# Walking through a designed binder for a HIT domain protein

The binder covers a patch of the target built from three kinds of surface: greasy side chains from helices and strands, a loop near the start of the chain, and a second loop rich in polar groups and exposed backbone. The target is a HIT domain-containing protein from *Stenotrophomonas chelatiphaga*, a family named for its histidine triad motif. Everything here, structures and binding effects alike, was computed, and however plausible it looks, none of it has been measured.

Target sequence: MPHCVVCAITSGQLEAHVVFENRHIVCFLDHMPINEGHILLCPREHLADITDLPDGLLAELMLAAKALANKLQGCLKCDGVSLLQNNGRFNELGHFHLHLFPRFQDDGFSWVSRGSRLAGREALARVDDLLRNAGD

Starting binder sequence: MTPKERRYLVFLRNQLEAIRDLREALRDGSVSEIEKRRMLGQLRIAAYIAMGNKGYEFSFGDDQSQELIDAHEAFVREEIRRLES

This is the structural model for those sequences.
Amino acid sequence: MPHCVVCAITSGQLEAHVVFENRHIVCFLDHMPINEGHILLCPREHLADITDLPDGLLAELMLAAKALANKLQGCLKCDGVSLLQNNGRFNELGHFHLHLFPRFQDDGFSWVSRGSRLAGREALARVDDLLRNAGD
Amino acid sequence: MTPKERRYLVFLRNQLEAIRDLREALRDGSVSEIEKRRMLGQLRIAAYIAMGNKGYEFSFGDDQSQELIDAHEAFVREEIRRLES
Repeated sequence: MPHCVVCAITSGQLEAHVVFENRHIVCFLDHMPINEGHILLCPREHLADITDLPDGLLAELMLAAKALANKLQGCLKCDGVSLLQNNGRFNELGHFHLHLFPRFQDDGFSWVSRGSRLAGREALARVDDLLRNAGD
Repeated sequence: MTPKERRYLVFLRNQLEAIRDLREALRDGSVSEIEKRRMLGQLRIAAYIAMGNKGYEFSFGDDQSQELIDAHEAFVREEIRRLES
């Protein structure tokens, strides 16, 4: 895609700090990191959502994430790592990018939602039934 | 010109096209807010990376979209001029 910044990086048109790459994927540092060491893992092909990825490519991305998570923990002595991937209209780039970033005690990153409470029995059962009955 | 510089020139020319398309979308009331936000986000990230690679340290808030577009265009045109001279 001529206007996709991720495509520009994965094709070598725009320089980035690439920390791992192979024939199918490029992993580079995020320019606006949540925490130091924040990595984006992207397919070279312009694919938008997790459901668009061939199984093998998805496996390669997750194996790379595993390896890079180990590297981040060893190099940065972080307290953990987080993975996040947005799909649909929440993918603001329109190109699949898996966030992998180090976590530190009191680093300010958290889930923000309308509120946390136990789901009612009927609400859980309804979704369970919908997913089990969605068919093949 | 090296192969790396040729690929960079492709990026630069594509950015002029993206800037044109974004300006048209901002004037055209039929383009959705989601699409405009995506176009601006793409341009912002491209601009910060490309300018950052050349040592620029600019920051533009969400209310400074026009300033971002103008700065990116000026940068891109100067880079093209440099590579083609």

The starting binder, a small protein of 85 residues, used two helices. On helix 1, binder F11 rested against target A8, Q13 and L14, while binder K4 formed a salt bridge with target E15 and binder R7 hydrogen-bonded to the backbone of target G12. On helix 2, binder Q42 reached the backbone of target V5 and L93, binder I45 and A46 sat by target V5, and binder I49 lay against target L14 and H31. Each mutant below was made from the running best at that point and compared with it.

Mutant 1. So here's the deal with the mutant carrying A to I at position 18 and R to Y at position 38: it was predicted to bind the target worse. On helix 1, I18 kept A18's contact with target H3. On helix 2, R38 had hydrogen-bonded to the backbone of target N91, whereas Y38 made only slight contact with E92 and L93. Binder Q42 also lost its packing against target C4 and L93. Losing the R38 hydrogen bond may have contributed, but the two mutations were not separated. The starting design remained the running best.

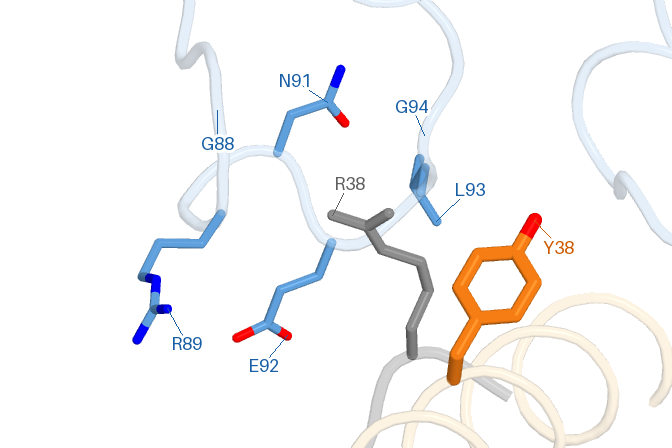
Binder position 38 with R (old, gray) and Y (new, orange), near target residues G88, R89, N91, E92, L93 and G94 (blue). Throughout, dashed lines are the polar contacts of just the one model drawn; the text follows the consensus of the predictions, so the two can differ.

Mutant 2. In the model's prediction, the mutant with A to Y at position 46 would probably bind far less strongly. A46, on helix 2, had rested its small side chain against target V5. With tyrosine there, the model could not settle on a reliable placement for the binder, so no new contacts can be read from it. A likely reason is size: the tyrosine ring is far bulkier than alanine's methyl group, and this spot lies close to the target. The mutation was dropped.

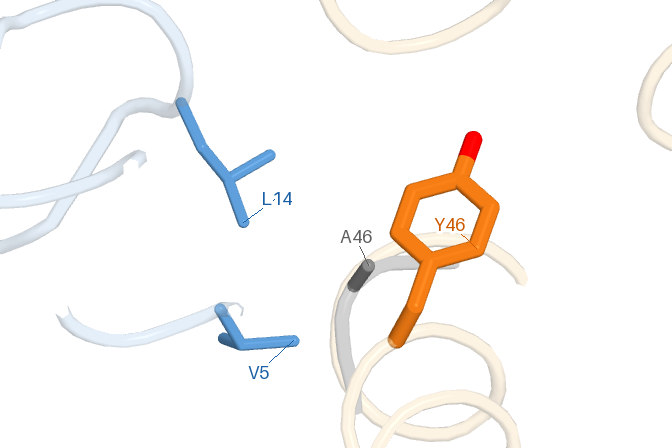
Binder position 46, A to Y, with target residues V5 and L14.

Mutant 3. Scoring of R to S at position 7 against the target placed it level with the running best. R7, on helix 1, had hydrogen-bonded to the backbone of target G12 and touched G12 and Q13. The much shorter S7 kept only the contact with Q13. The arginine's hydrogen bond and extra reach therefore seem to have added little to the predicted binding. With no gain to carry forward, R7 stayed.

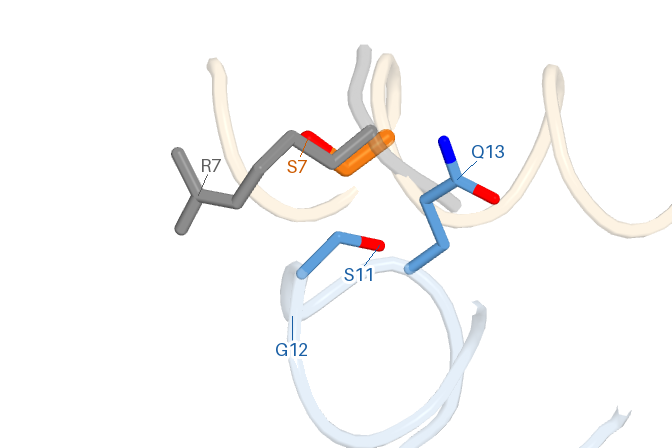
Binder position 7, R to S, beside target residues S11, G12 and Q13.

Mutant 4. What K to L at position 4 did to predicted binding, relative to the running best, was essentially nothing. K4, near the start of helix 1, had paired its positive charge with the negative charge of target E15. Leucine has no charge to offer, and L4 held no steady contact with the target. The salt bridge is present in the model, yet it appears to be worth little, perhaps because charged groups at a surface are already well served by water. K4 was kept.

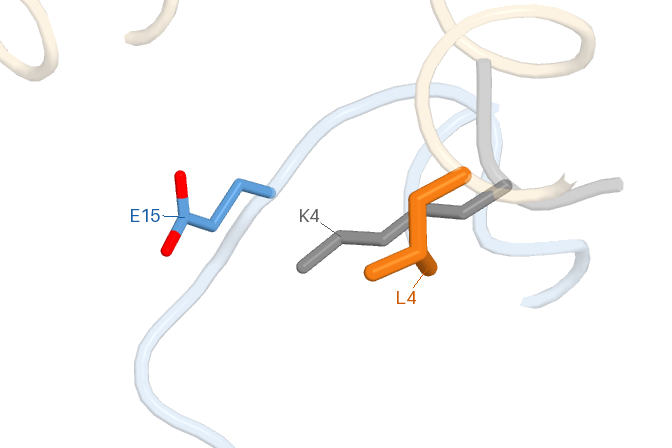
Binder position 4, K to L, facing target residue E15.

Mutant 5. Computed for I to S at position 45 together with I to G at position 49: binding to the target about unaltered. S45 still touched target V5 but lost I45's contact with L93. G49, having no side chain, was left with only slight contact with L14 and H31, where I49 had rested firmly. Elsewhere, binder I34 gained a contact with target R89, and binder E17 lost one with H3. Giving up so much greasy surface would normally be expected to cost something, and the contacts do not explain why it didn't. The running best was unchanged.

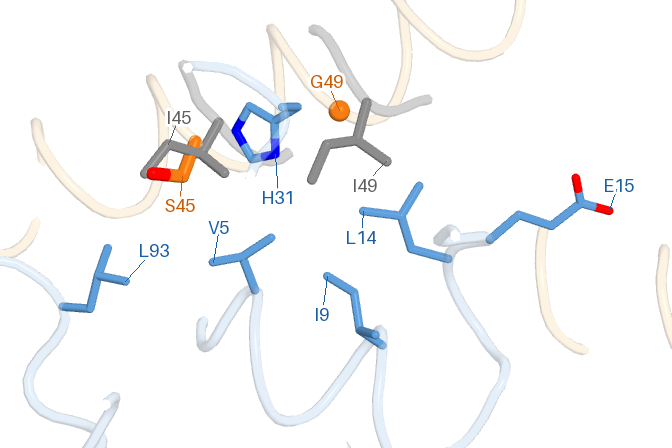
Binder positions 45 (I to S) and 49 (I to G), with target residues V5, I9, L14, E15, H31 and L93.

Mutant 6. So here's the deal with the mutant carrying F to I at position 11: it was predicted to bind the target far worse. F11 sits on helix 1 and had rested against target A8, Q13 and L14. Isoleucine is also greasy, but the model found no dependable placement for this mutant, so its contacts are unknown. One inference is that isoleucine lacks the broad, flat ring that filled this spot. F11 stayed.

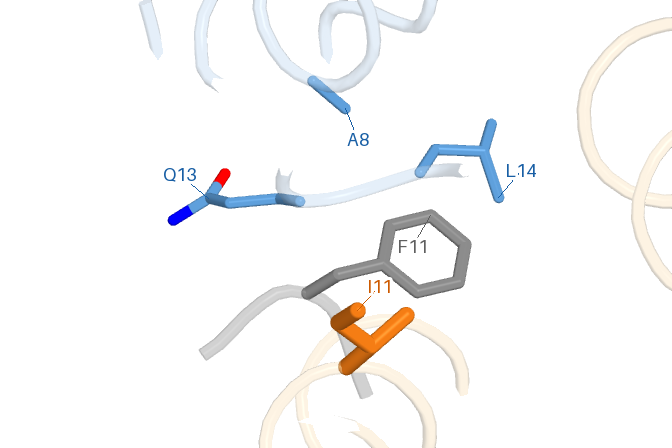
Binder position 11, F to I, against target residues A8, Q13 and L14.

Mutant 7. The mutant with Q to N at position 42 was predicted to be, in all probability, a stronger binder than the running best. Asparagine carries the same amide group as glutamine on a side chain one carbon shorter. N42, on helix 2, kept the hydrogen bonds to the backbone of target V5 and L93 and the contact with L93, giving up only the touch on C4. Nearby, binder I34 met target R89 and binder R38 met G94, although binder R37 now sat close to R89, which carries the same charge. The shorter side chain may simply fit better while doing the same job. This mutant became the running best, and N42 was carried forward.

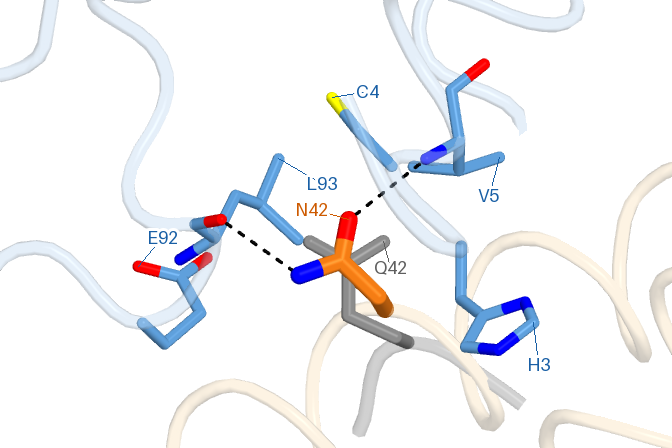
Binder position 42, Q to N, with target residues H3, C4, V5, E92 and L93.

Mutant 8. Scoring of F to L at position 11 against the target placed it far below the running best. L11 still rested against target L14 but lost F11's contacts with A8 and Q13. Its neighbors on helix 1 suffered too: binder K4 lost its salt bridge with E15, and R7 lost its packing against G12 and Q13. New contacts with target H3 and M32 did not make up for this in the prediction. Leucine is greasy but smaller than phenylalanine and has no ring, which probably left the spot underfilled. F11 was retained.

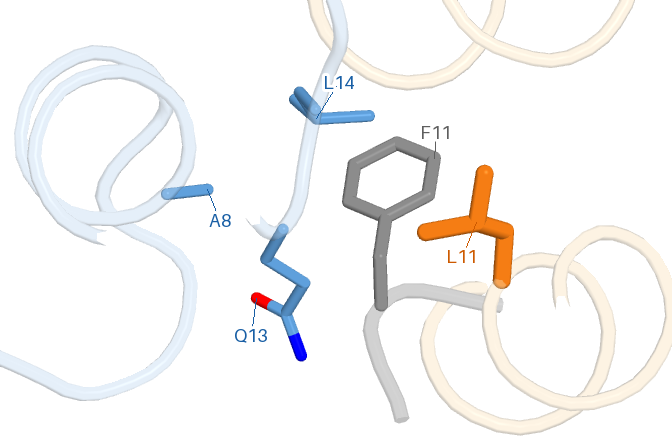
Binder position 11, F to L, against target residues A8, Q13 and L14.

Mutant 9. What N to S at position 14 and N to V at position 42 did together to predicted binding, relative to the running best, was reduce it. Binder residue 14 hydrogen-bonded to target H3 through its own backbone, and that bond survived the change to serine. At position 42, the hydrogen bonds to the backbone of V5 and L93 disappeared, leaving V42 in slight contact with H3, V5 and E92. Valine's side chain cannot hydrogen-bond, so position 42 is the likelier source of the loss, though the pair was never split. Neither mutation was kept.

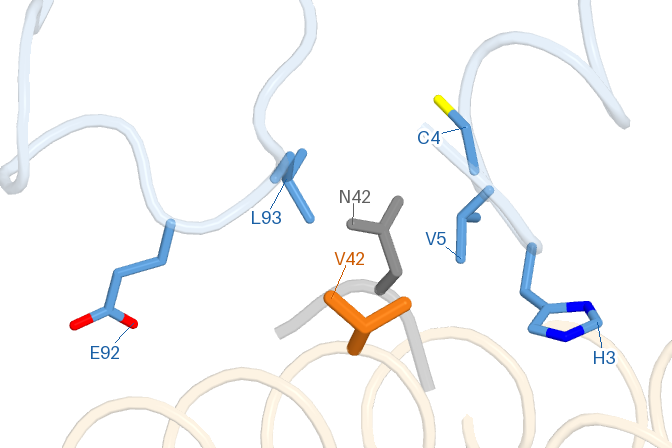
Binder position 42, N to V, with target residues H3, C4, V5, E92 and L93.

Mutant 10. Computed for R to K at position 37: unaltered binding to the target, near enough. R37, on helix 2, had sat close to target R89, positive charge beside positive charge. K37 moved out of that pairing and made slight contact with E92 instead. Lysine keeps the positive charge, which may be why so little changed. R37 remained in the running best.

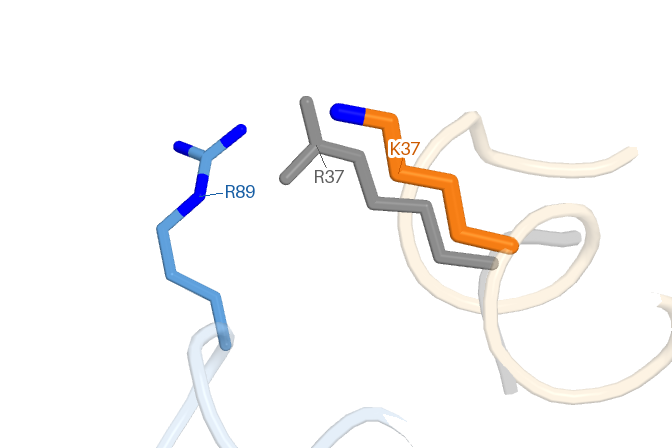
Binder position 37, R to K, near target residue R89.

Mutant 11. So here's the deal with the mutant carrying F to Q at position 11: it was predicted to bind the target far worse. Q11 gained a hydrogen bond to the backbone of target Q13 and still touched L14, but its contact with A8 was gone. Binder K4 also lost its salt bridge with E15, and R7 its hold on G12. A polar side chain is probably a poor substitute for a greasy ring here, even with a hydrogen bond in return. The running best kept F11.

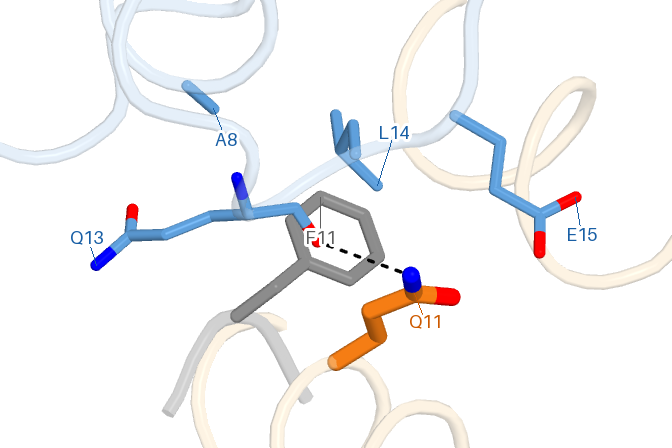
Binder position 11, F to Q, with target residues A8, Q13, L14 and E15.

Mutant 12. The mutant with K to H at position 4 and I to H at position 49 would probably bind far less strongly, the model predicted. H4 swapped the salt bridge with target E15 for a hydrogen bond to the same residue. H49 touched I9, L14 and A16 and hydrogen-bonded to the backbone of E15, but lost I49's contact with H31, while binder N53 lost its own hydrogen bond to E15's backbone. Losing the salt bridge had cost little in mutant 4, so suspicion falls on H49, a polar ring where a greasy side chain had been. That remains an inference, since the two came together. Both were discarded.

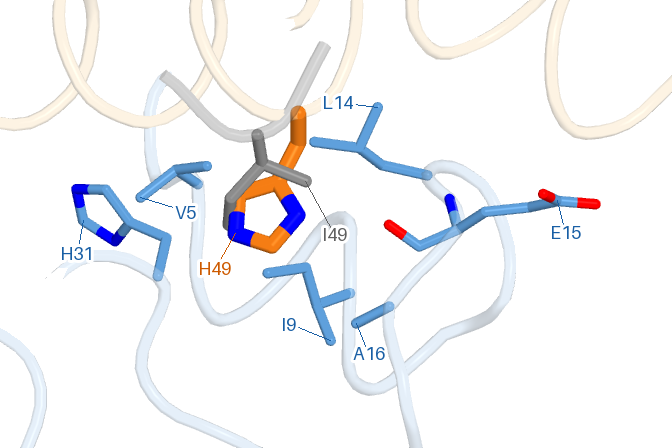
Binder position 49, I to H, with target residues V5, I9, L14, E15, A16 and H31.

Mutant 13. Scoring of F to G at position 11 against the target placed it far below the running best, according to the model. Glycine has no side chain, so nothing remained to fill the space F11 had occupied against A8, Q13 and L14. The model could not place this binder dependably either, so its true contacts can't be described. The loss of greasy surface is the simplest explanation. F11 stayed once more.

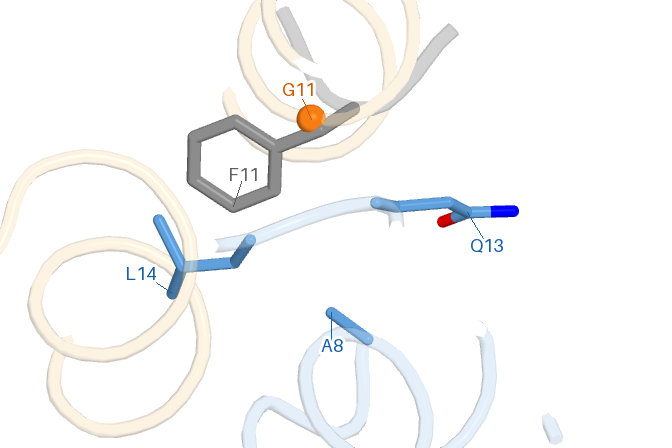
Binder position 11, F to G, with the mutant laid onto the earlier design's pose beside target residues A8, Q13 and L14.

Mutant 14. What I to M at position 45 and I to V at position 49 did together to predicted binding, relative to the running best, was improve it. I45 had been touching only target V5, whereas M45 reached V5, F28 and L93. V49 kept I49's contacts with L14 and H31 despite being slightly smaller, and binder N53 gained a hydrogen bond to H31. Methionine's long, flexible, greasy side chain suits this hydrophobic surface, but the credit can't be divided between the two mutations. Both were carried forward in the new running best.

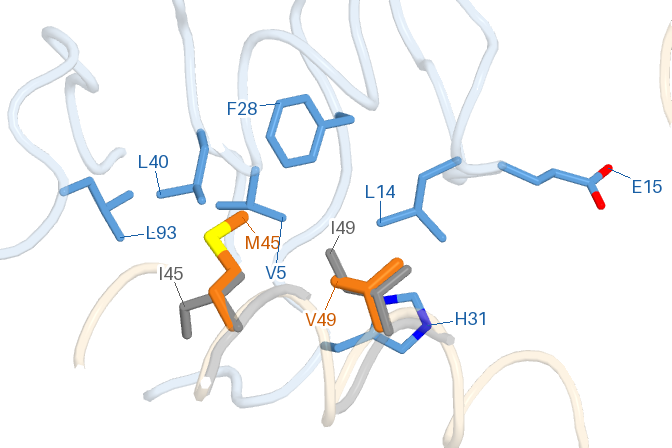
Binder positions 45 (I to M) and 49 (I to V), with target residues V5, L14, E15, F28, H31, L40 and L93.

Mutant 15. Computed for E to V at position 17 together with V to I at position 49: binding to the target about unaltered. V17 rested against target H3, which E17 had only grazed, and I49 made the same contacts with L14 and H31 as V49. Against that, binder M45 lost F28 and N53 lost its hydrogen bond to H31. These gains and losses may roughly cancel. The running best did not change.

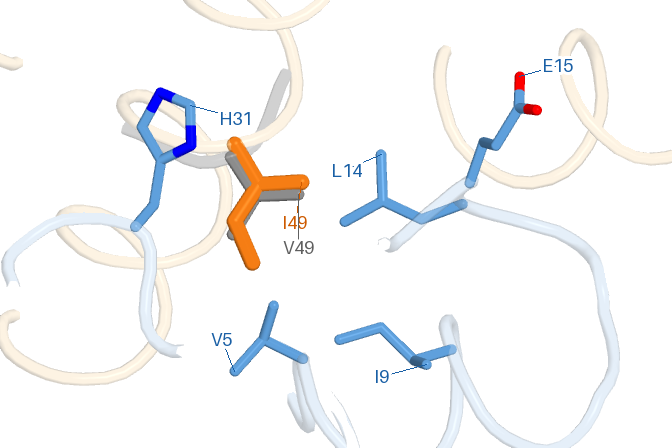
Binder position 49, V to I, with target residues V5, I9, L14, E15 and H31.

Mutant 16. So here's the deal with the mutant carrying K to N at position 4 and G to N at position 41: it was predicted to bind the target about the same. N4 lost the salt bridge with target E15 and held no steady contact. N41, on helix 2, gained a hydrogen bond to the backbone of E92, where G41 had made only slight contact. Binder R7 and N53 lost hydrogen bonds to G12 and H31. The new bond may have offset the losses, but nothing here separates them. Neither mutation was adopted.

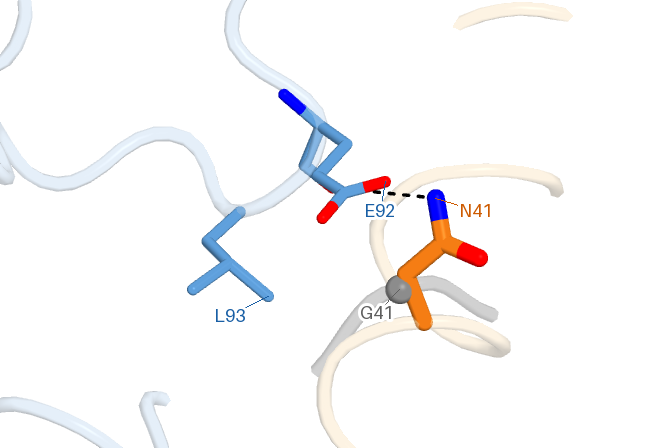
Binder position 41, G to N, beside target residues E92 and L93.

Mutant 17. The mutant with A to L at position 50 was predicted to be, probably, a weaker binder than the running best. A50, on helix 2, had only grazed target L14, and L50 made a fuller contact with it. Meanwhile, binder R7 lost its hydrogen bond to the backbone of G12, a loss that had mattered little in mutant 3. The contacts don't account for the result, though the larger leucine may have crowded a close-fitting spot. A50 stayed.

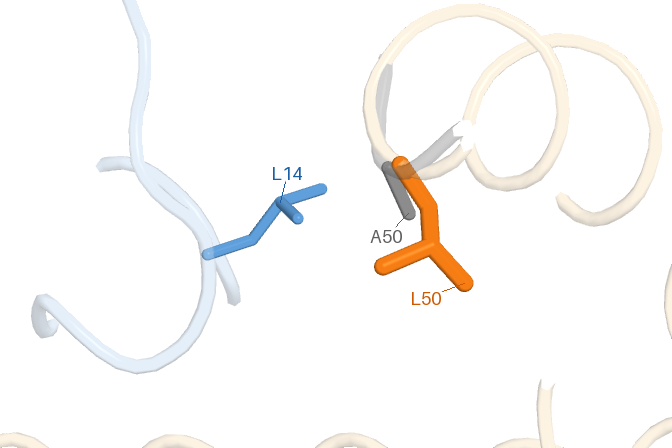
Binder position 50, A to L, against target residue L14.

The overall best was therefore mutant 14, which differs from the start by Q to N at position 42, I to M at position 45 and I to V at position 49. It was predicted to bind far better than the starting design.

Final binder sequence: MTPKERRYLVFLRNQLEAIRDLREALRDGSVSEIEKRRMLGNLRMAAYVAMGNKGYEFSFGDDQSQELIDAHEAFVREEIRRLES

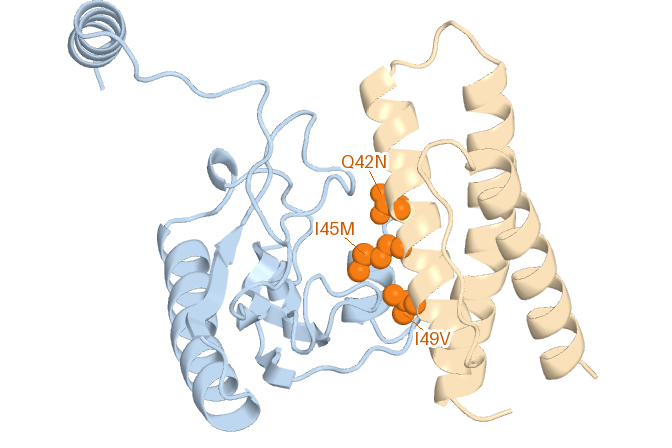
The whole final complex, target in pale blue and binder in pale orange, with the side chains that differ from the start as orange spheres.

What does this target want from a binder? Above all, the predictions favor phenylalanine at position 11, set against target A8, Q13 and L14. Isoleucine, leucine, glutamine and glycine were all predicted to be far worse, so neither greasiness alone nor a hydrogen bond was enough.

Position 42 favors a short amide that can hydrogen-bond to the backbone of V5 and L93. Asparagine was predicted to beat glutamine, and valine came out worse, though alongside a second mutation. Positions 45 and 49 face greasy target residues, and methionine with valine was the favored pair. The demand is not absolute, since serine with glycine matched the starting design. Histidine at 49 looks risky, although it was tested only with a change at position 4.

Where helix 2 runs close to the target, small side chains are favored: alanine at 46 rather than tyrosine, and alanine at 50 rather than leucine. Arginine at 38, which bonds to the target's backbone, looks worth keeping, though its replacement was tested only as part of a pair.

Positions 4, 7 and 37 were mostly forgiving in the predictions, even when a salt bridge or hydrogen bond was lost. The broader lesson the predictions favor is to fill the greasy spots with the right shape, satisfy the exposed backbone, avoid bulk where the fit is close, and not judge a mutation simply by how many contacts it adds.